Nanobody mutations against the Holliday junction resolvase RecU

Target, RecU from Entomoplasmatales: MIPLKNKGMFLETILNITNKKYNDENICLVNKIPTNFKILSNEFSDKRTFVFDQNYNCDYIGVYKGEYIEFEAKETSKKYFDFNLIRNNQNEKMQKVNNYGGLSFLIIYFSEFETYFLADYISVKQWVFNNKKRVPYEWFTKFAYEIFLSSDLKLDYLKGINNILKK

Starting nanobody, numbered sequentially along the chain: QVQLVESGGGLVQAGGSLRLSCAASGSTLGGGMNGWYRQAPGKERELVAAILGKRGKAYYADSVKGRFTISRDNAKNTVYLQMNSLKPEDTAVYYCAAHLGRDSYDYWGQGTQVTVSS

Co-folded model of the target and the binder:
Amino acid sequence: MIPLKNKGMFLETILNITNKKYNDENICLVNKIPTNFKILSNEFSDKRTFVFDQNYNCDYIGVYKGEYIEFEAKETSKKYFDFNLIRNNQNEKMQKVNNYGGLSFLIIYFSEFETYFLADYISVKQWVFNNKKRVPYEWFTKFAYEIFLSSDLKLDYLKGINNILKK
Amino acid sequence: QVQLVESGGGLVQAGGSLRLSCAASGSTLGGGMNGWYRQAPGKERELVAAILGKRGKAYYADSVKGRFTISRDNAKNTVYLQMNSLKPEDTAVYYCAAHLGRDSYDYWGQGTQVTVSS
């Protein structure tokens, strides 16, 4: 049974359709890492707790033009992106990807503005380190790459990757 | 509180037609994506058709193009899926879904069974 309310269905649907189109066009292979039930343990208790995660986390990995890529996709209804929405293990993974020569980035949907941005993960992390955890929408308009959703539900995020790779 | 209630499912012979309805309450549908997903036994849930944004541009999965038509009646706060030339492969539970944008949540109906017999 599908939950009556959750997060991330819209963006996940878009990316699944987009990634299938890229694969069908022989451009790149990008897969979503499945999210399953979590087992929570209380080290002071014999009980184990299972939590069904109704908030979908969009973890994607792939290869494009010989580059290993990994990204997170998040949506916000705020006029900022809260960097705390990226879990600690996701931050560690994306930093390691960058350290080993791969490309890590974020796709952020600002629902109030109906705009999508692709941002280099390291650039966002550096801004957060020097400023604050809430990255304003204005930062994305200046330093991220706006990407666009077609009526075929194709999000053209490879254009954003190409812009990062030019550097 | 946002609620989506589907109706119009049932048993139909191949080649027949059904119209599904999804009535929304607790919010208006007009700002985000409103659509229909389906899930057949043993298969992944798939997007069948959607209306995007205020202008209501329609998207259809390749498997249903030319046979299904999605529409939205803003006065009744209802999304419809007209299903023509039905095939046994269209047999599934159909779920209405709405992404409203302003609260970052996705809302689902309970689902309605569509069964197409040969």

Every structure and outcome here is computed, not measured in an experiment.

1. Does binding get better or worse with nanobody mutations Leu52 to Ile, Tyr59 to Gly and Gly101 to Ile? Prediction: much better. The pose shifts. In CDR2, residue 52 moves from target Leu153 to Phe10, and residue 59 gives up its packing. In CDR3, Ile101 trades a backbone hydrogen bond to target Ser111 for packing against Glu75, Thr76, Ser77 and Tyr109. Added buried surface may help, though no mutation is isolated. All three carry forward in the best design so far.

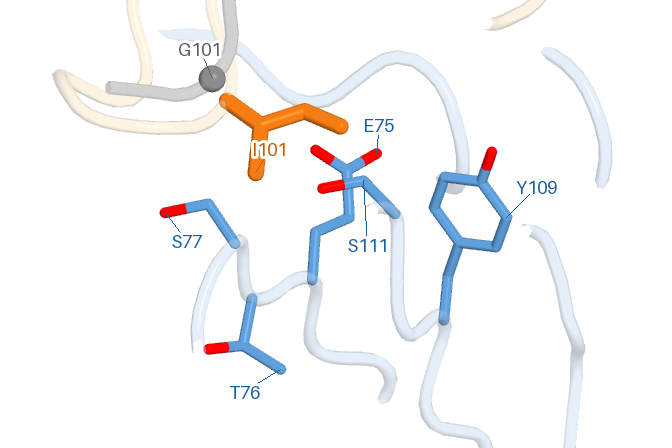
Gly101 to Ile near target Glu75 and Tyr109, old binder laid onto the new pose, with old side chains gray, new ones orange and target residues blue. In every panel, a dashed line is a polar contact in that particular model; the text counts only contacts that most of the models share.

2. Is binding stronger or weaker with Met33 to Phe, Gly53 to Asn and Lys54 to Gly? Prediction: much weaker. CDR1 residue 33 still meets target Phe10, and residue 54 keeps its backbone bond to target Glu114. However, binder Arg55 loses its bond to Glu114 and binder His99 leaves target Met9 and Phe10, suggesting that the neighbors are disturbed.

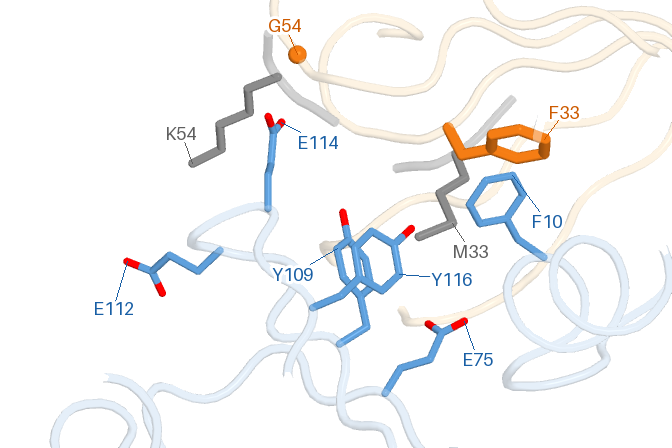
Met33 to Phe and Lys54 to Gly, with target Phe10 and Glu114.

3. What is the effect of Arg55 to Asn, Gly59 to Pro and Tyr105 to Arg? Prediction: strongly negative. Pro59 gains target Leu153, but residue 55 lets go of target Glu114, and CDR3 residue 105 loses its packing along target Lys5 to Lys7. Arginine may be unwelcome beside those lysines.

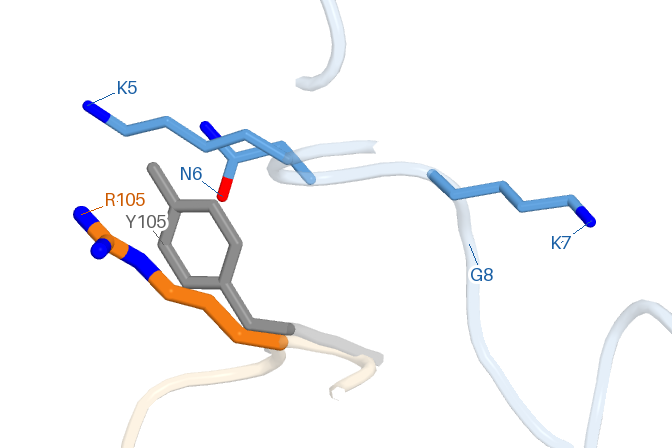
Tyr105 to Arg beside target Lys5, Asn6 and Lys7.

4. With Met33 to Trp, Ala58 to Gly and Asp106 to Trp, does the nanobody bind worse or better? Prediction: much worse. No reliable pose emerges. Two bulky rings may crowd the sites where Met33 meets target Phe10 and CDR3 Asp106 pairs with the backbone of target Asn6.

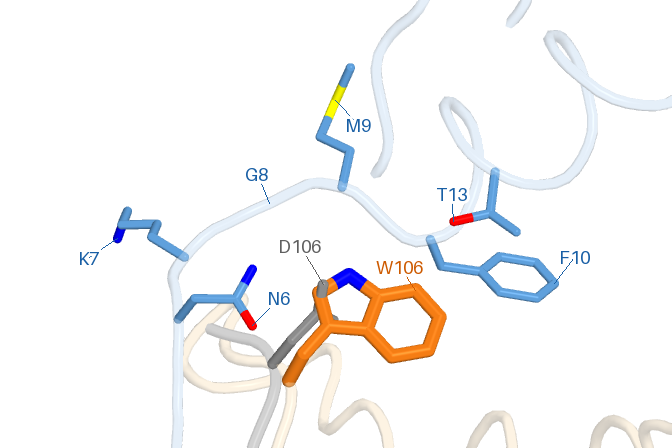
Asp106 to Trp near target Asn6, Met9 and Phe10.

5. Stronger or weaker, with Arg55 to Tyr, Gly59 to Val and Asp106 to Phe? Prediction: much weaker. Val59 reaches target Leu153 and Phe106 adds target Met9 and Phe10, yet Tyr55 abandons target Glu114. The new hydrophobic contacts apparently cannot make up for losing a positive residue beside that acid, or for crowding elsewhere.

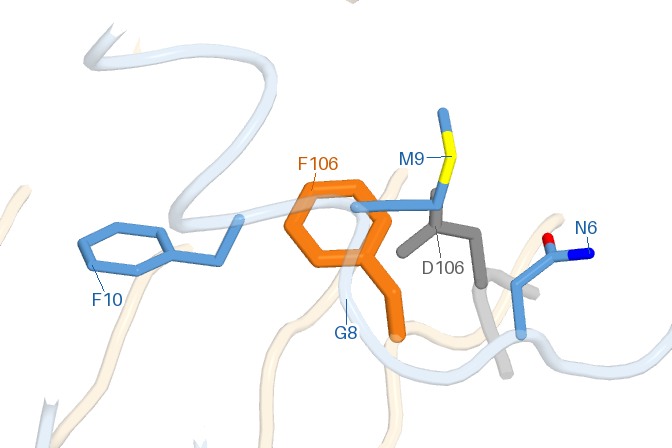
Asp106 to Phe with target Asn6, Met9 and Phe10.

6. How do Arg55 to Lys, Ala58 to Thr and Asp106 to Val affect binding? Prediction: positively. Lys55 preserves the charge and the contacts with target Glu114, while residue 58 still only grazes target Ser151. Val106 keeps the backbone pairing with target Asn6 and adds packing on Gly8. Valine favors an extended backbone, which plausibly suits this pairing, but credit is shared. This becomes the best design so far.

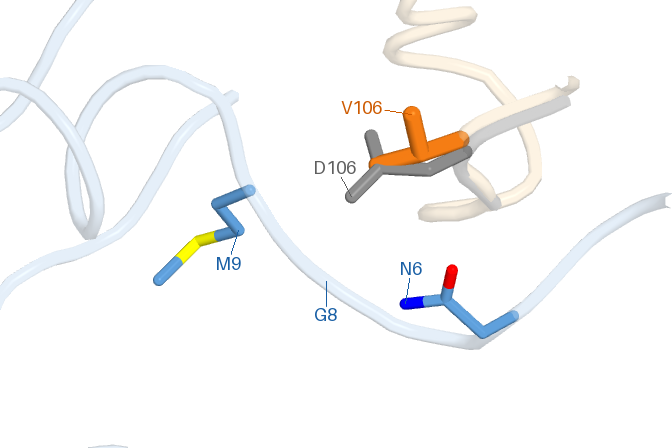
Asp106 to Val beside target Asn6, Gly8 and Met9.

7. Is binding better or worse with Gly53 to Tyr, Ile101 to Thr and Ser104 to Tyr? Prediction: much worse. Tyr53 gains target Tyr109 and Glu114, and residue 104 keeps its backbone bond to target Gly8. The smaller, more polar Thr101 retains only target Ser111, losing Glu75, Thr76 and Tyr109, which may be the main cost.

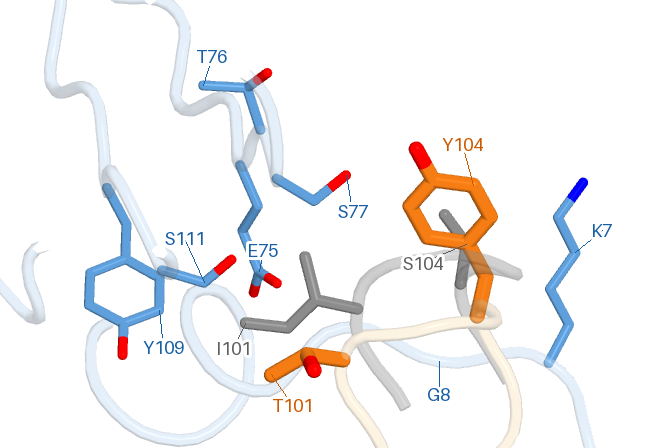
Ser104 to Tyr and Ile101 to Thr, with target Gly8, Tyr109 and Ser111.

8. Do Lys55 to Tyr, Tyr105 to Pro and Val106 to Met give stronger or weaker binding? Prediction: much weaker. The complex cannot be placed with confidence. The charge beside target Glu114 is gone, and proline could distort the CDR3 stretch running along target Lys5 to Gly8.

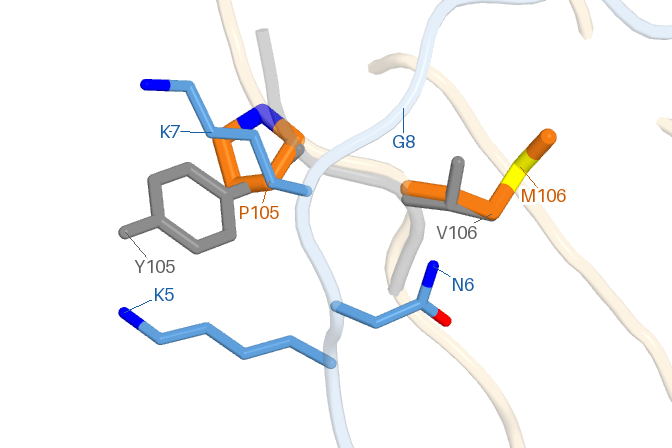
Tyr105 to Pro and Val106 to Met, laid onto the earlier pose beside target Lys5 to Gly8.

9. What does Val106 to Leu do alone? Prediction: its effect is negative. The backbone pairing with target Asn6 survives, but packing on Gly8 disappears. Although binder His99 gains contacts, framework Leu47 loses target Phe10 and Thr13, and binder Met33 loses target Tyr109. Valine's compact, branched shape seems to fit better than leucine's longer one.

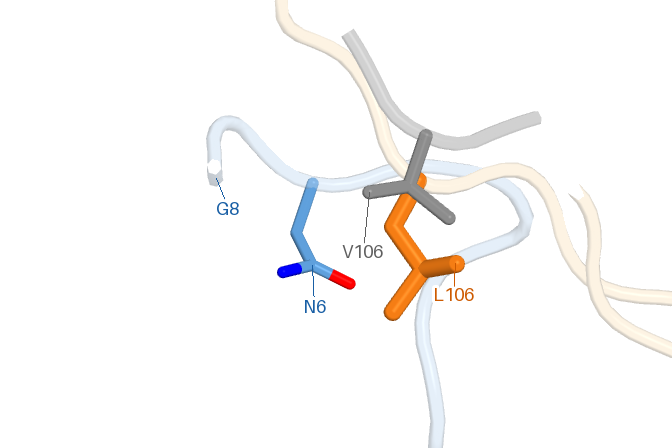
Val106 to Leu with target Asn6 and Gly8.

10. Better or worse, with Thr58 to Asn, Ile101 to Phe and Val106 to Leu? Prediction: much worse. Leu106 repeats its losses, Asn58 drifts from target Ser151, and Phe101 holds none of isoleucine's contacts. The drop exceeds that of Leu106 alone, perhaps because a ring fits poorly at 101.

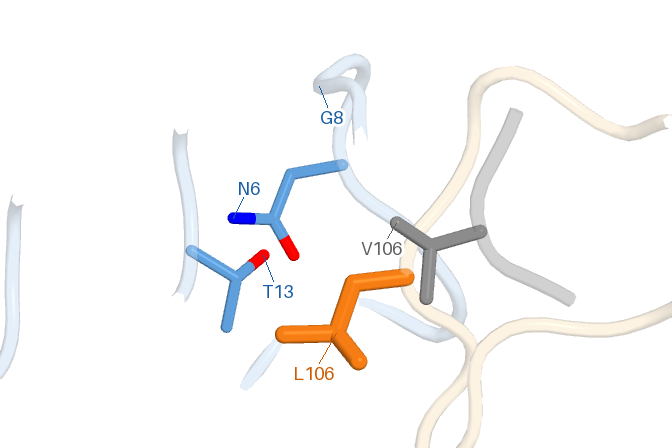
Val106 to Leu with target Asn6, Gly8 and Thr13.

11. Is the mutant with Lys57 to Glu, His99 to Asn and Tyr107 to Arg a stronger or weaker binder? Prediction: much weaker. Its pose is uncertain. Previously, CDR2 Lys57 bonds to the backbone of target Leu149, while CDR3 His99 and Tyr107 rest on target Phe10 and Lys5. Reversing one charge and removing two rings could undermine all three sites.

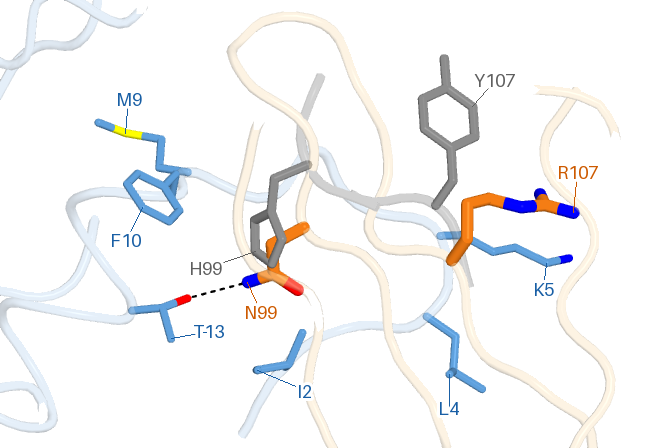
His99 to Asn and Tyr107 to Arg near target Lys5 and Phe10.

12. What is the effect of Gly53 to Phe, Gly59 to Lys and Ser104 to Arg? Prediction: strongly negative. Again no dependable pose forms. These small residues lie near target Glu114, Ser151 and Gly8, respectively, and their large replacements may lack room.

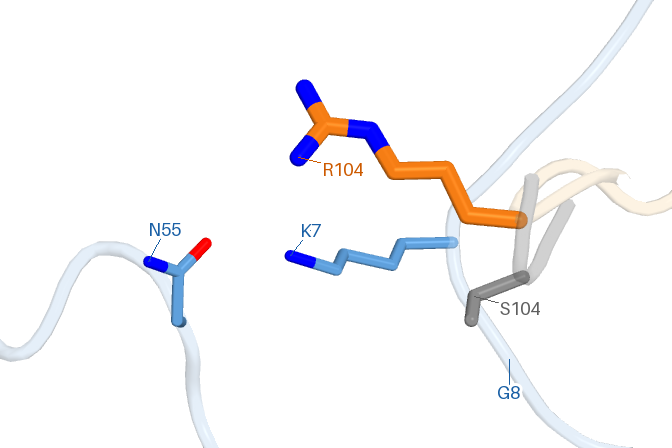
Ser104 to Arg, laid onto the earlier pose near target Lys7 and Gly8.

13. Does binding get worse or better with Gly59 to Asn alone? Prediction: much worse. Gly59 only brushes target Ser151 and Leu153, yet this replacement leaves no trustworthy pose. The contacts do not explain it, though space or backbone shape may matter.

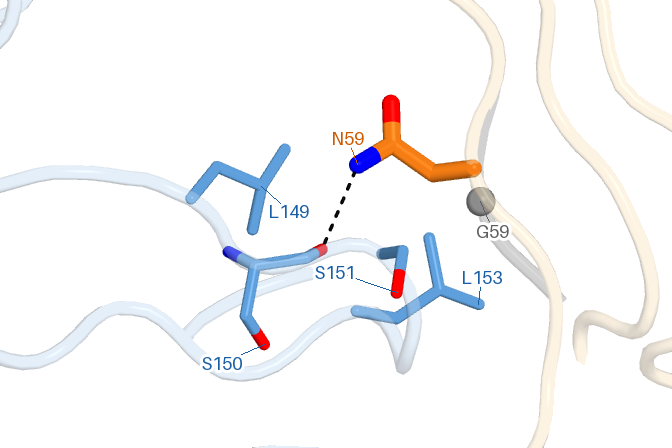
Gly59 to Asn beside target Leu149, Ser151 and Leu153.

14. Stronger or weaker, with Lys55 to Gly, Ser104 to Val and Tyr105 to Asn? Prediction: much weaker. Residue 55 loses its hold on target Glu114, residue 104 its backbone bond to target Gly8, and residue 105 its packing along target Lys5 to Lys7. CDR2 and CDR3 appear to loosen together.

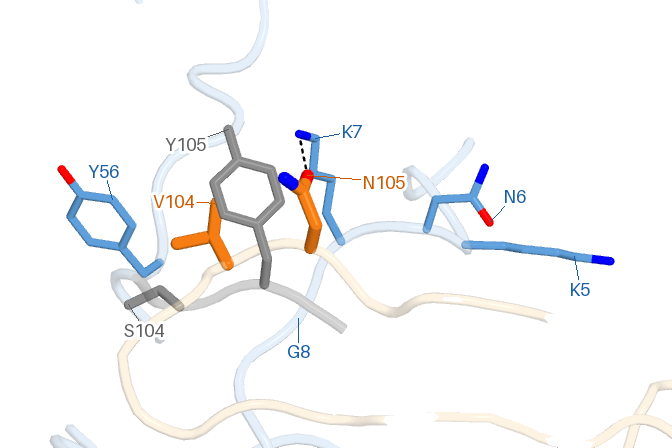
Tyr105 to Asn and Ser104 to Val along target Lys5 to Gly8.

15. What effect does Met33 to Pro have? Prediction: a positive one. Pro33 keeps target Phe10 but drops Tyr109, while binder Ile52 gains target Leu149. That gain also appears in weaker mutants, so the contacts do not settle the cause; proline may stiffen CDR1 in a useful shape. This is now the best design so far.

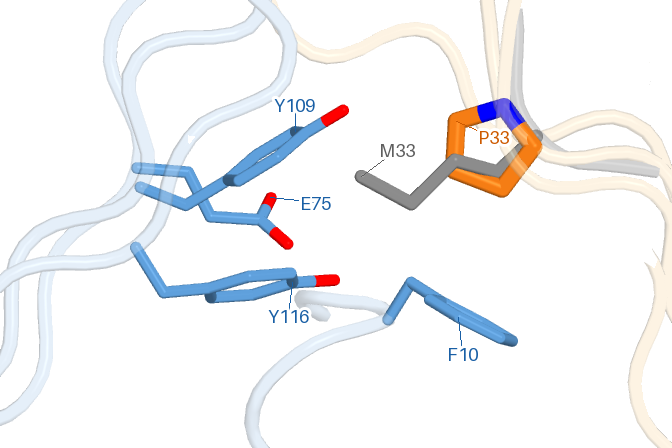
Met33 to Pro with target Phe10 and Tyr109.

16. Is binding better or worse with Ile52 to Asn, Lys57 to Arg and Ser104 to Asp? Prediction: much worse. Asp104 trades its backbone bond to target Gly8 for contacts with Lys7 and Ser77. Asn52 leaves target Phe10 and Leu149 for Glu114, and Arg57 loses the bond to Leu149. A polar residue at 52 probably suits that hydrophobic patch poorly.

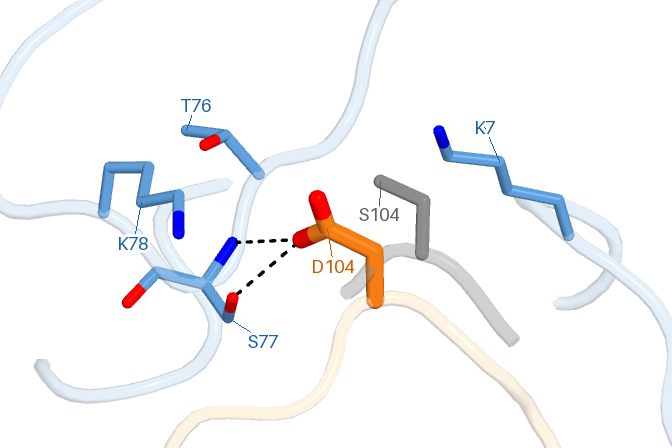
Ser104 to Asp near target Lys7 and Ser77, old binder laid onto the new pose.

17. Is binding stronger or weaker with Gly59 to Ser, Arg102 to Ser and Tyr105 to Ser? Prediction: neither; about equal. Ser59 hydrogen-bonds to the target backbone from Ser150 to Leu153, residue 102 still only skims target Ser77, and Ser105 gives up tyrosine's packing. Gains and losses may cancel, and the mutations are not kept.

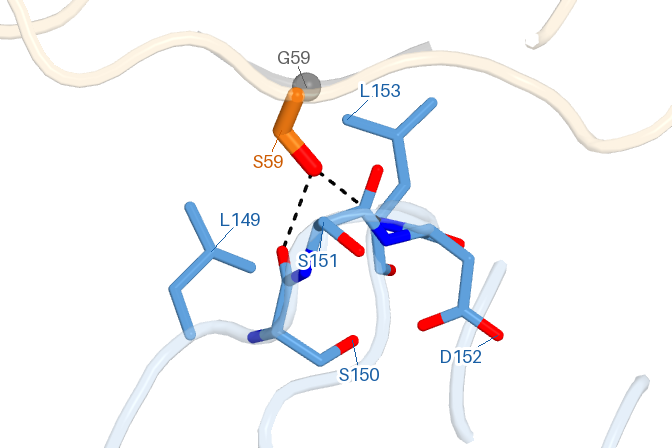
Gly59 to Ser beside target Leu149 to Leu153.

The best design overall is mutant 15, which includes the mutations of mutants 1 and 6 and is predicted to bind much better than the start: QVQLVESGGGLVQAGGSLRLSCAASGSTLGGGPNGWYRQAPGKERELVAAIIGKKGKTGYADSVKGRFTISRDNAKNTVYLQMNSLKPEDTAVYYCAAHLIRDSYVYWGQGTQVTVSS

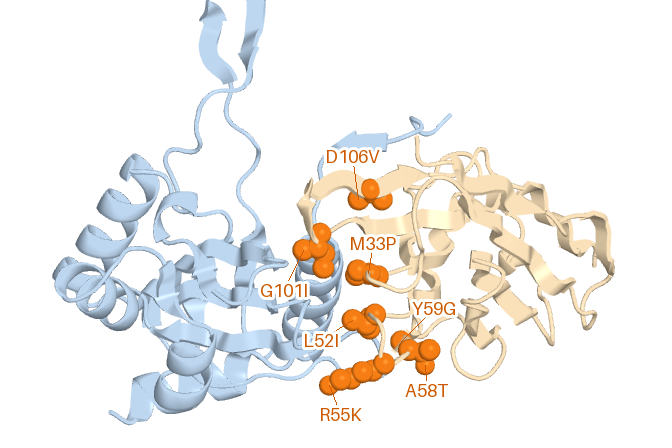
The final complex, target pale blue and binder pale orange, with side chains that differ from the start as orange spheres.

What does this target want? The predictions favor a nonpolar cover for its helical Phe10, supplied by binder Pro33, Leu47, Ala50 and Ile52 alongside His99. They also favor backbone pairing with its N-terminal stretch: binder Ser104, Val106 and framework Trp108 bond to target Gly8, Asn6 and Leu4. Binder Tyr105 and Tyr107 lie alongside, although Tyr105 can be lost in a mutant that holds level.

Elsewhere, the favored pattern is isoleucine at binder 101 against target Glu75, Thr76 and Tyr109, a positive residue at 55 beside target Glu114, Lys57 near the backbone of target Leu149, and glycine or possibly serine at 59.

The clearest substitutions to avoid are Asn59 and Leu106, each predicted to weaken binding alone. Large rings at 33, 53, 101 or 106, a polar residue at 52 and loss of the charge at 55 also fare poorly, but appear only in combinations, so their individual costs remain uncertain.